# Substitutions in a nanobody against a Burkholderia hydrolase

The target is a haloacid dehalogenase-like hydrolase from Burkholderia, possibly one domain of it: MKIKIPMPTSNEALTEMPSIRKLPLVVDLDGTLTTTDTLMESVIRAIKRKPGTLLRMPLWLAGGRASFKAKVAEHADFQADALPYRESLIAYLAHERESGRKIVLATAAHRSIAERVSRHLGLFDLVIST

The starting nanobody, numbered sequentially like the target rather than by an antibody scheme: QVQLQESGGGLVQAGGSLRLSCAASGSDLIFNNMGWYRQAPGKQRELVAHSSYGGITIYADSVKGRFTISRDNAKNTVYLQMNSLKPEDTAVYYCNARYTPPGEWAIDYWGQGTQVTVSS

Folding the sequences together gives this model.
């Protein structure tokens, strides 16, 4: 589990309840929140939908890593509810959120994947992706 | 503009039940994550129950087993079934909707609140 706690900036006003003064929890997606790589999950799903997709993937890679991630996400019909989430971590984050703590999802995954995960779980106050 | 309209509050005897409703209007994006908070006199506002679009629910420890949050996504409405009510549950109950824009901090929208009073 990767947890980063960013320091508040000098210009932030702390006018909220005492529980809001805790530093935010920063959580990574792949290998932390889920037990598997969401890009690999998306590749597998794209191939399962249309096996010929495997032959097109080298062309997508020639367009760059960001283009490849976007093409895979588009073709995978990604479903956030089917990911193998670490349930003990979900329970921990839910408990920390109940106490008023800010929770940040920070991931190298494509923004469409990250946003779908955030929407599905409803745990994150900030989502940073690529 | 976003509007949250609570209903269902009132006076009830201890051990009784109430069902709160919150109807949301405005942008559909903000209704994905909705919940209930409460604030008793002299206390800080606290989370009671939260429901994500994906059906993930969070309950405060003090209400687990007694309160149930549910939602009707077609009507953009969230419900709080409150059973086995105690005098300690007396508070103003607020509906909340949370929207997390890409790359930006979450924005909370609040209803006007509905009073729940539990008499002994």
């Amino acid at each position: 589990m990767k947890i980063k706690i960013p320091m508040p900036t000098s210009n932030e006003a702390l006018t909220e309840m005492p529980s809001i003064r805790k530093l935010p929890l920063v959580v990574d997606l792949d290998g932390t929140l889920t037990t598997t790589d969401t890009l690999m999950e998306s590749v597998i799903r794209a191939i399962k939908r249309k096996p010929g997709t495997l032959l097109r993937m080298p062309l997508w890679l020639a367009g760059g890593r960001a283009s490849f991630k976007a093409k895979v996400a588009e073709h995978a019909d990604f479903q956030a509810d089917a990911l193998p989430y670490r349930e003990s971590l979900i329970a921990y984050l839910a408990h920390e959120r109940e106490s008023g703590r800010k929770i940040v999802l920070a991931t190298a995954a494509h923004r469409s994947i990250a946003e779908r995960v955030s929407r599905h779980l409803g745990l994150f106050d900030l989502v940073i992706s690529t | 503009q976003v509007q949250l309209q609570e209903s269902g509050g009132g006076l009830v005897q201890a051990g009784g039940s109430l069902r709160l409703s919150c109807a949301a209007s405005g942008s559909d994006l903000i209704f994905n994550n909705m919940g209930w908070y409460r604030q008793a006199p002299g206390k800080q506002r606290e989370l009671v129950a939260h429901s994500s679009y994906g059906g993930i629910t969070i309950y405060a420890d003090s209400v687990k087993g007694r309160f149930t949050i549910s939602r009707d996504n077609a009507k953009n409405t969230v419900y709080l079934q409150m059973n086995s009510l105690k005098p300690e549950d007396t508070a103003v109950y607020y509906c909340n909707a949370r929207y997390t824009p890409p790359g930006e901090w979450a924005i909370d929208y609040w209803g006007q609140g509905t009073q729940v009073t539990v008499s002994s």

All structures and binding effects described here come from computation, not measurement.

## CDR3 and the target's surface around Asp125

Changing the binder's tryptophan 105 to methionine is predicted to diminish binding. In CDR3, Trp105 lies against the target's Lys102, Val104, Asp125 and Leu126. Methionine keeps most of this packing but loses Val104, and the binder's Asn32 loses its hydrogen bond to the target's Arg119. A thin, flexible chain probably covers this patch less well than a broad ring.

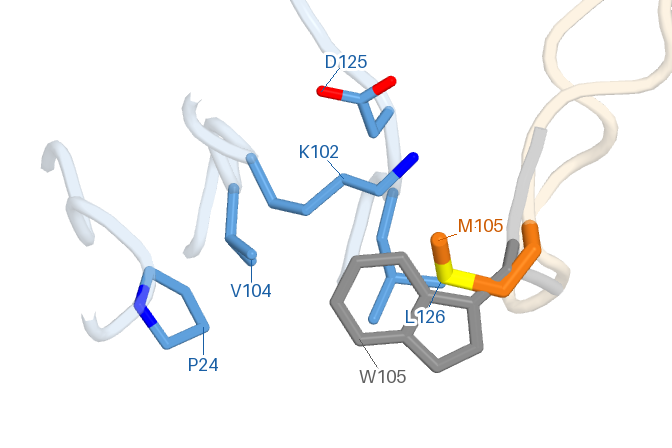
Tryptophan 105 to methionine, with the old side chain in gray, the new one in orange, and target residues including Lys102, Val104 and Leu126 in blue. Each close-up shows one of several predicted models, with close polar atoms joined by dashes; the text follows the consensus of the predictions, so the two can differ.

A design combining glycine 54 to serine, threonine 100 to proline and glutamate 104 to proline is predicted to bind far more weakly than the start. No reliable pose emerges. In the starting design, Gly54 in CDR2 forms a backbone hydrogen bond with the target's His120. In CDR3, Thr100 hydrogen-bonds to the backbone of the target's Phe124 and packs on Leu126, while Glu104 only grazes the target. Proline may distort the loop, but the three effects cannot be separated.

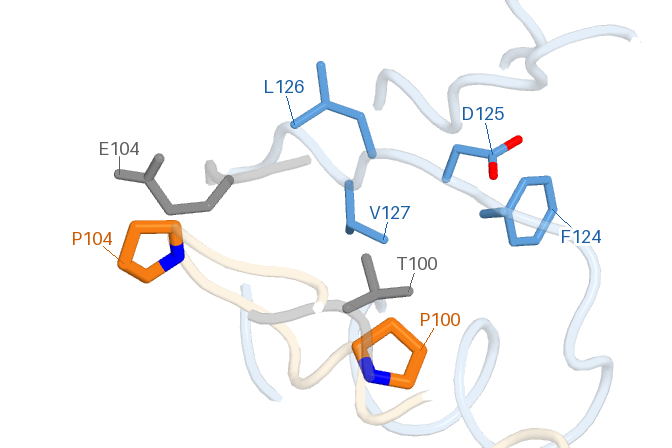
Threonine 100 to proline and glutamate 104 to proline, laid onto the earlier pose near the target's Phe124 to Val127.

Alanine 106 to proline is predicted to diminish binding sharply and leaves the binder's placement uncertain. Ala106 in CDR3 rests on the target's Asp125 and forms a backbone-to-backbone hydrogen bond with it. Proline has no amide hydrogen and restricts the chain's shape, either of which could break this pairing.

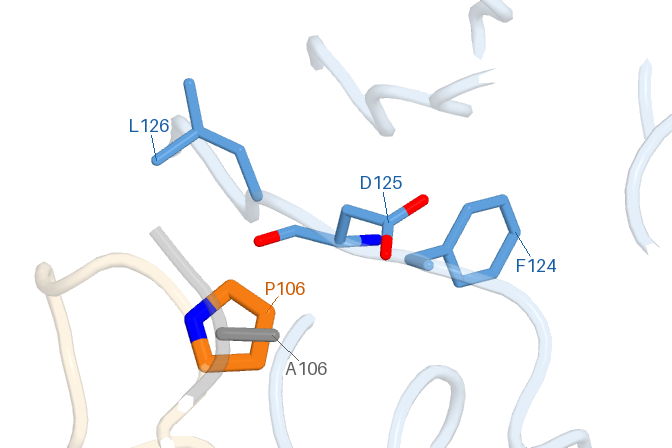
Alanine 106 to proline, laid onto the earlier pose beside the target's Phe124, Asp125 and Leu126.

With tryptophan 105 changed to aspartate, the nanobody is predicted to bind more weakly. Its new contacts cannot be modelled with confidence. A short, charged side chain would leave the target's Val104 and Leu126 poorly covered and sit near the like charge of Asp125. Together with methionine, this suggests a need for a large, mostly nonpolar surface.

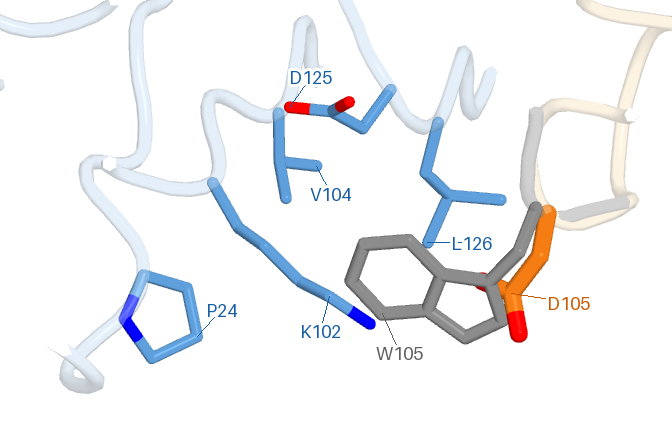
Tryptophan 105 to aspartate, near the target's Lys102, Val104, Asp125 and Leu126.

## CDR2 and the target's helices

Serine 52 to tyrosine is predicted to leave binding about the same. Ser52 hydrogen-bonds to the backbone of the target's His120 and packs on Leu121. With tyrosine the pose shifts, and the ring instead meets the target's Ala94, Arg97, Gly122 and Leu123 and hydrogen-bonds to Glu98. The binder's Asn32, Asn33 and Tyr37 find new hydrogen bonds, while Asn32 leaves the target's Arg119. Gains and losses appear to cancel, and serine stays.

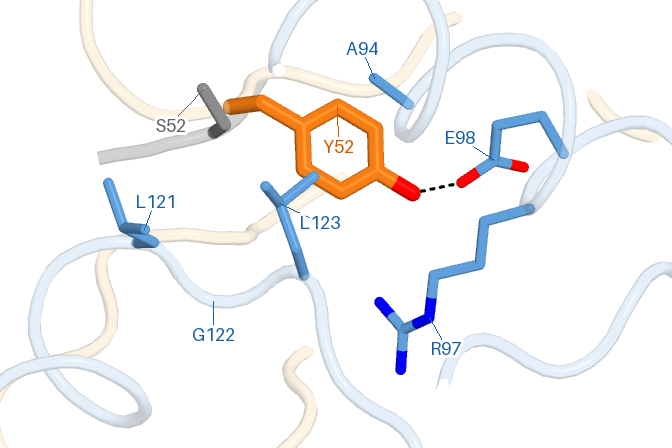
Serine 52 to tyrosine, with the old binder laid onto the new pose near the target's Ala94, Arg97, Glu98 and Leu123.

Tyrosine 53 to asparagine, tyrosine 59 to lysine and glycine 103 to serine together make little predicted difference to binding. Asn53 gives up the packing of Tyr53 on the target's Arg119, and position 59 only brushes the target's Glu98 either way. In CDR3, Ser103 keeps glycine's backbone hydrogen bond with the target's Val127. Small gains and losses elsewhere seem to balance, and none of these substitutions is kept.

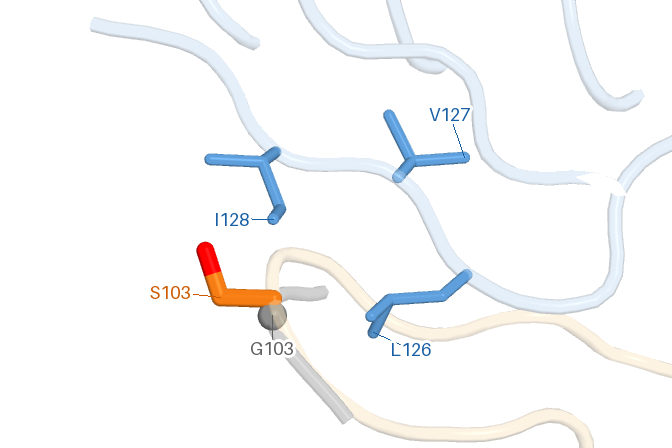
Glycine 103 to serine, beside the target's Leu126, Val127 and Ile128.

Serine 52 to tryptophan is predicted to diminish binding. No dependable pose replaces the one in which serine bonds to the target's His120 backbone. Tyrosine was accommodated with a shift of the binder, and the larger indole may have no comparable way to fit.

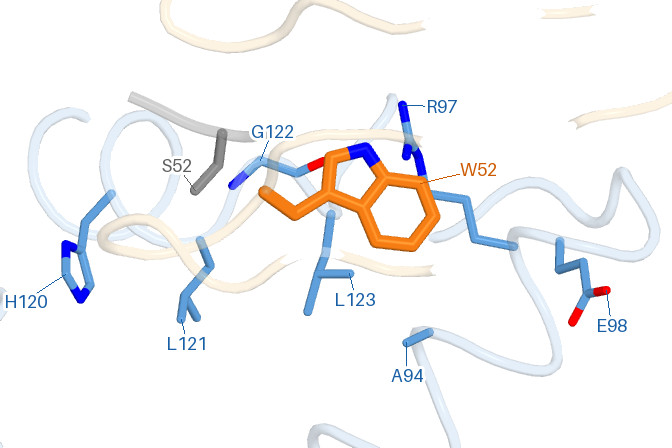
Serine 52 to tryptophan, laid onto the earlier pose near the target's Arg97, His120, Leu121 and Gly122.

Predicted binding hardly moves when tyrosine 53 becomes histidine. The smaller ring only skims the target's Arg119, on which tyrosine packed, and the binder's Asn32 loses its hydrogen bond to that arginine. Neither contact appears essential. The start remains the best design so far.

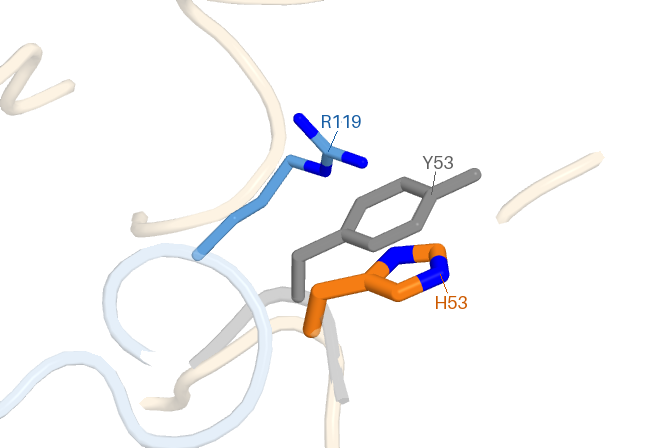
Tyrosine 53 to histidine, next to the target's Arg119.

Glycine 54 to leucine, tyrosine 59 to tryptophan and tryptophan 105 to phenylalanine give a design predicted to bind much more weakly. Its position on the target is unresolved. Leucine may crowd the spot where the binder's Gly54 meets the target's His120, and phenylalanine offers Val104 and Leu126 less surface than tryptophan. Tyr59 had little contact to lose. No single substitution can be blamed.

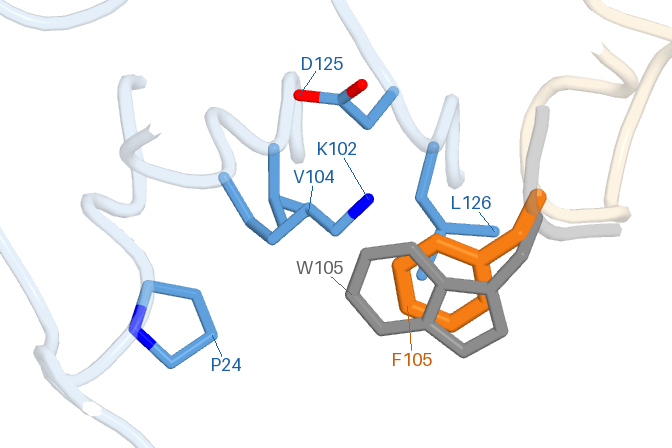
Tryptophan 105 to phenylalanine, laid onto the earlier pose near the target's Lys102, Val104 and Leu126.

## CDR1 and CDR2 around the target's Arg119 and Leu121

Asparagine 32 to serine is predicted to boost binding. In CDR1, serine still packs on the target's Arg119 but lacks asparagine's hydrogen bond to it. The pose shifts: the binder's Ile30 now packs on Arg119, Tyr53 forms a backbone hydrogen bond with it, and Asn33 bonds to the backbone of the target's Gly122. The binder's Leu47 and His50 lose some contacts. The shorter side chain may let the loops settle more snugly, and this becomes the best design so far.

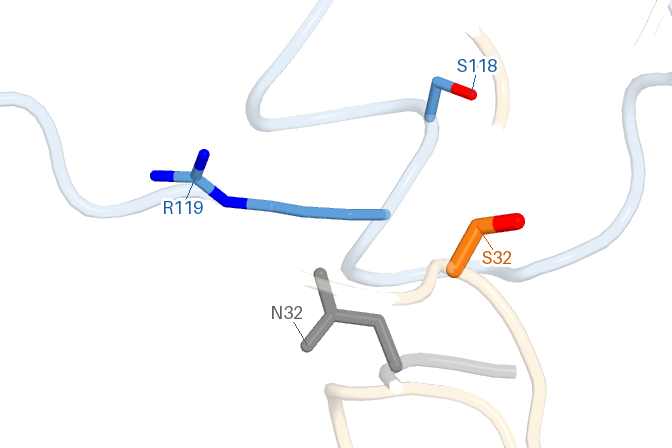
Asparagine 32 to serine, beside the target's Ser118 and Arg119.

Adding isoleucine 58 to tyrosine yields a design predicted to bind more tightly still. In the shifted pose, Ile58 of CDR2 lay against the target's Glu98. The pose moves again, and tyrosine packs on the target's Ala94 and Leu123 and hydrogen-bonds to the backbone of Leu121. A ring with a polar tip seems well suited to a nonpolar patch edged by exposed backbone. The binder's Leu47 and His50 regain their packing, though Ser32 leaves the target's Arg119. Tyr58 is carried forward with Ser32.

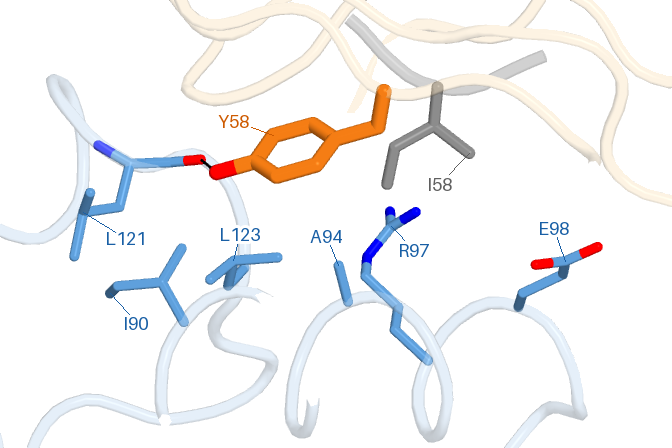
Isoleucine 58 to tyrosine, among the target's Ala94, Glu98, Leu121 and Leu123.

## CDR3 near the target's Val127, and CDR2 near its Glu87

Proline 102 to phenylalanine leaves predicted binding level with the best design so far. Proline in CDR3 packs on the target's Glu115, and the ring extends this to Arg111, Val127, Ile128 and Ser129. The added contact may be too exposed to help, or may only offset the loss of proline's rigidity. Proline stays.

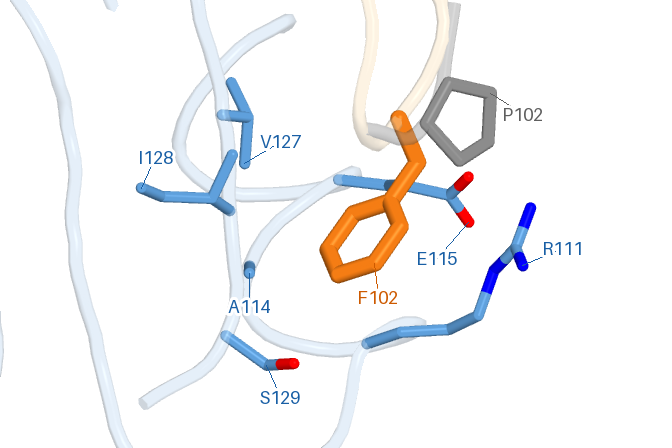
Proline 102 to phenylalanine, near the target's Arg111, Glu115, Val127 and Ser129.

Threonine 100 to tyrosine is predicted to diminish binding greatly. In the current pose, threonine has only glancing contact with the target. Tyrosine packs on the target's Ser118, Phe124, Asp125 and Val127 and hydrogen-bonds to the backbone of Phe124 and Asp125. However, the binder's Gly103 loses its backbone bond with Val127, and Pro102 and His50 lose their packing. The ring probably wedges CDR3 away from the target's strand, costing more than it adds.

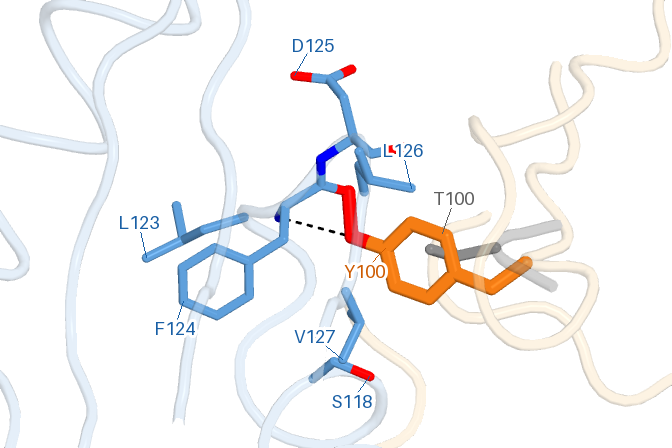
Threonine 100 to tyrosine, against the target's Ser118, Phe124, Asp125 and Val127.

The design with serine 52 to isoleucine, isoleucine 56 to lysine and tyrosine 59 to glutamate is predicted to bind more weakly. Ile52 packs on the target's Leu121 and Gly122 but cannot form serine's hydrogen bond. Lys56 trades packing on the target's His120 for a salt bridge with Glu87, and Glu59 makes no lasting contact. The binder's Ser32 and Thr100 gain contacts, but His50 and Leu47 come away from the target's Arg97 and Glu98. These losses may outweigh the salt bridge, though their cause is not isolated.

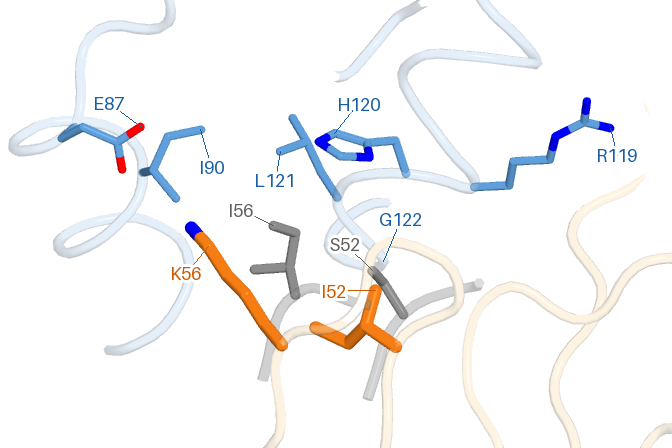
Serine 52 to isoleucine and isoleucine 56 to lysine, near the target's Glu87, His120, Leu121 and Gly122.

With proline 102 changed to tyrosine, predicted binding is essentially unchanged. The ring adds the target's Arg111 and Val127 to the existing contact with Glu115. As with phenylalanine, wider packing here brings no evident benefit, and proline is retained.

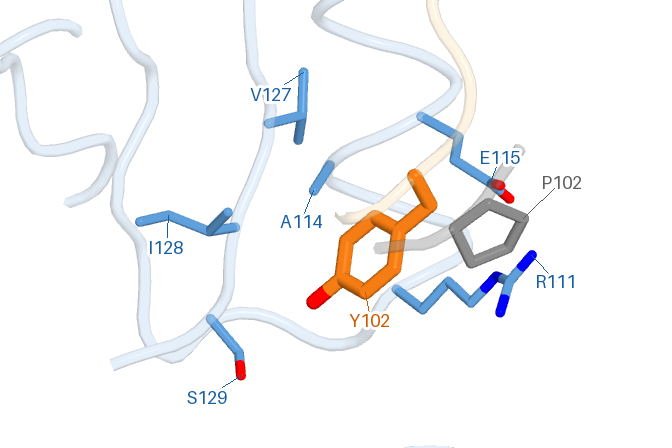
Proline 102 to tyrosine, near the target's Arg111, Glu115 and Val127.

Threonine 100 to valine has little predicted effect on binding. Valine is similar in size and likewise sits at the fringe of the target's Phe124, Asp125 and Val127. The binder's Trp105 picks up the target's Pro24, while Pro102 loses Glu115. Set beside tyrosine, this suggests that compactness matters more than a hydroxyl. Threonine stays.

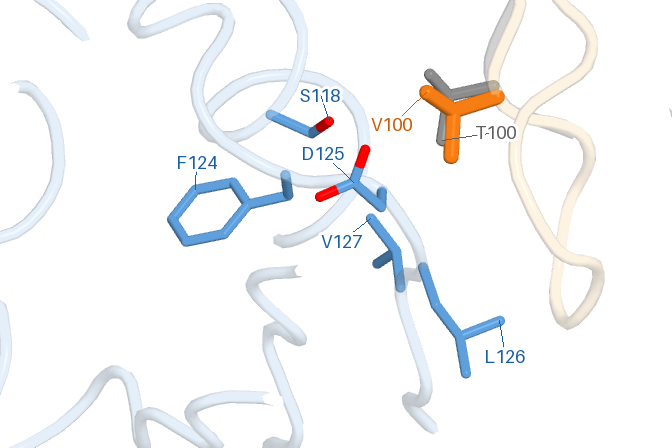
Threonine 100 to valine, beside the target's Phe124 to Val127.

## All three loops

Serine 52 to methionine, glycine 54 to glutamine and proline 102 to lysine are together predicted to diminish binding severely. No trustworthy pose is found. Previously, the binder's Ser52 bonded to the backbone of the target's His120, Gly54 to that of Arg119, and Pro102 packed on Glu115. Longer side chains may crowd the close approach of CDR2, but the combination hides each one's share.

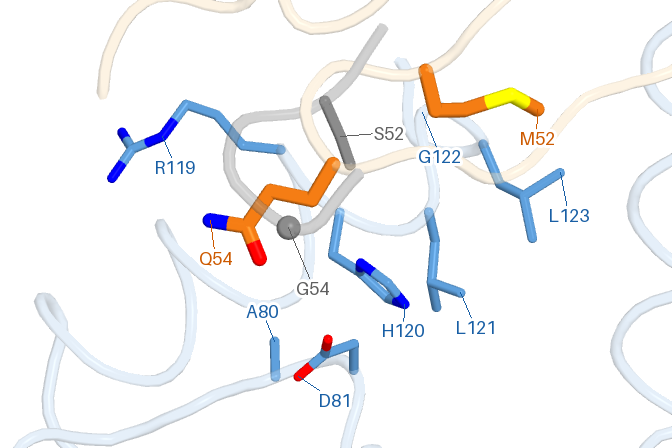
Serine 52 to methionine and glycine 54 to glutamine, near the target's Arg119 to Leu123.

Asparagine 33 to serine, isoleucine 56 to arginine and glutamate 104 to proline produce a design predicted to bind more tightly than the best design so far. Ser33 exchanges a hydrogen bond to the target's Gly122 backbone for one to Arg97, while packing on Gly122. Where Ile56 packed on the target's His120, arginine hydrogen-bonds to it, forms a salt bridge with Glu87 and lies along Leu121. Its long stem and charged tip plausibly suit this mixed surface. Pro104, like glutamate, scarcely meets the target, and the binder's Trp105 loses contact with the target's Val104. All three substitutions are kept, and the credit belongs to the set.

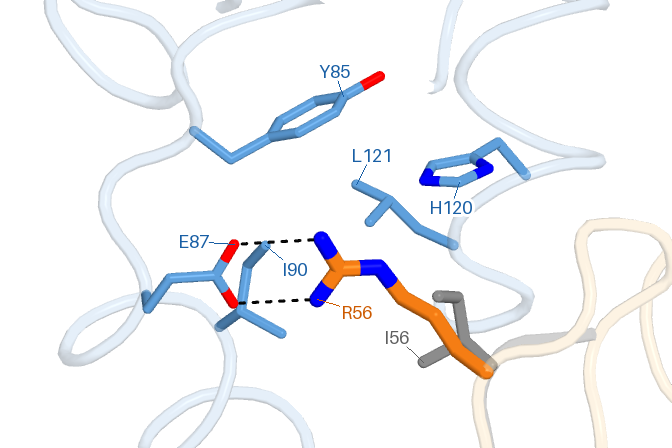
Isoleucine 56 to arginine, among the target's Glu87, His120 and Leu121.

## What this target wants from a binder

The best design overall carries Ser32, Ser33, Arg56, Tyr58 and Pro104. It has a confidently modelled interface and is predicted to bind far more tightly than the start.

Final sequence: QVQLQESGGGLVQAGGSLRLSCAASGSDLIFSSMGWYRQAPGKQRELVAHSSYGGRTYYADSVKGRFTISRDNAKNTVYLQMNSLKPEDTAVYYCNARYTPPGPWAIDYWGQGTQVTVSS

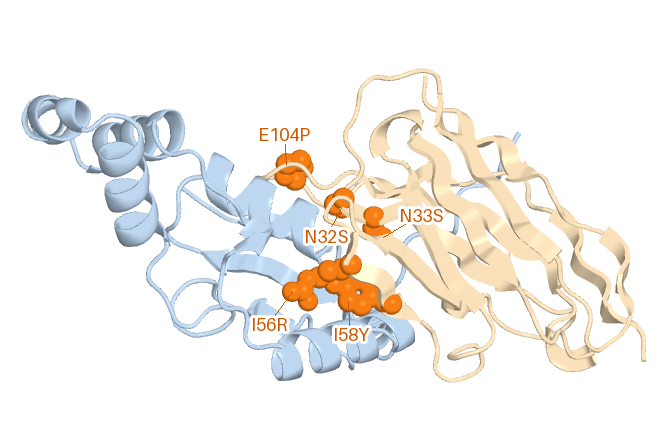
The final complex, with the target in pale blue, the binder in pale orange and the side chains that differ from the start as orange spheres.

The predictions favor a CDR3 that keeps its backbone against the target, with Gly103 bonded to Val127 and Ala106 to Asp125. The binder's Arg98 adds a salt bridge to that aspartate. Position 105 does best with tryptophan, covering the target's Lys102 and Leu126, and position 100 with a compact residue such as threonine or valine.

Around the target's Arg119 to Leu123, the predictions favor serine at binder position 32 and tyrosine at 58, each helpful as a single substitution. Ser52 and Gly54 hydrogen-bond to the target's backbone here, although Gly54 was only ever changed in combinations. Arg56, facing the target's Glu87, and Ser33, joining His50 at the target's Arg97, are supported as part of a group.

The predictions argue against proline at 106, tyrosine at 100, tryptophan at 52, and methionine or aspartate at 105. Aromatic rings at 102 add contact without a predicted gain, and extra packing seems a poor trade wherever it displaces the backbone pairing of CDR3.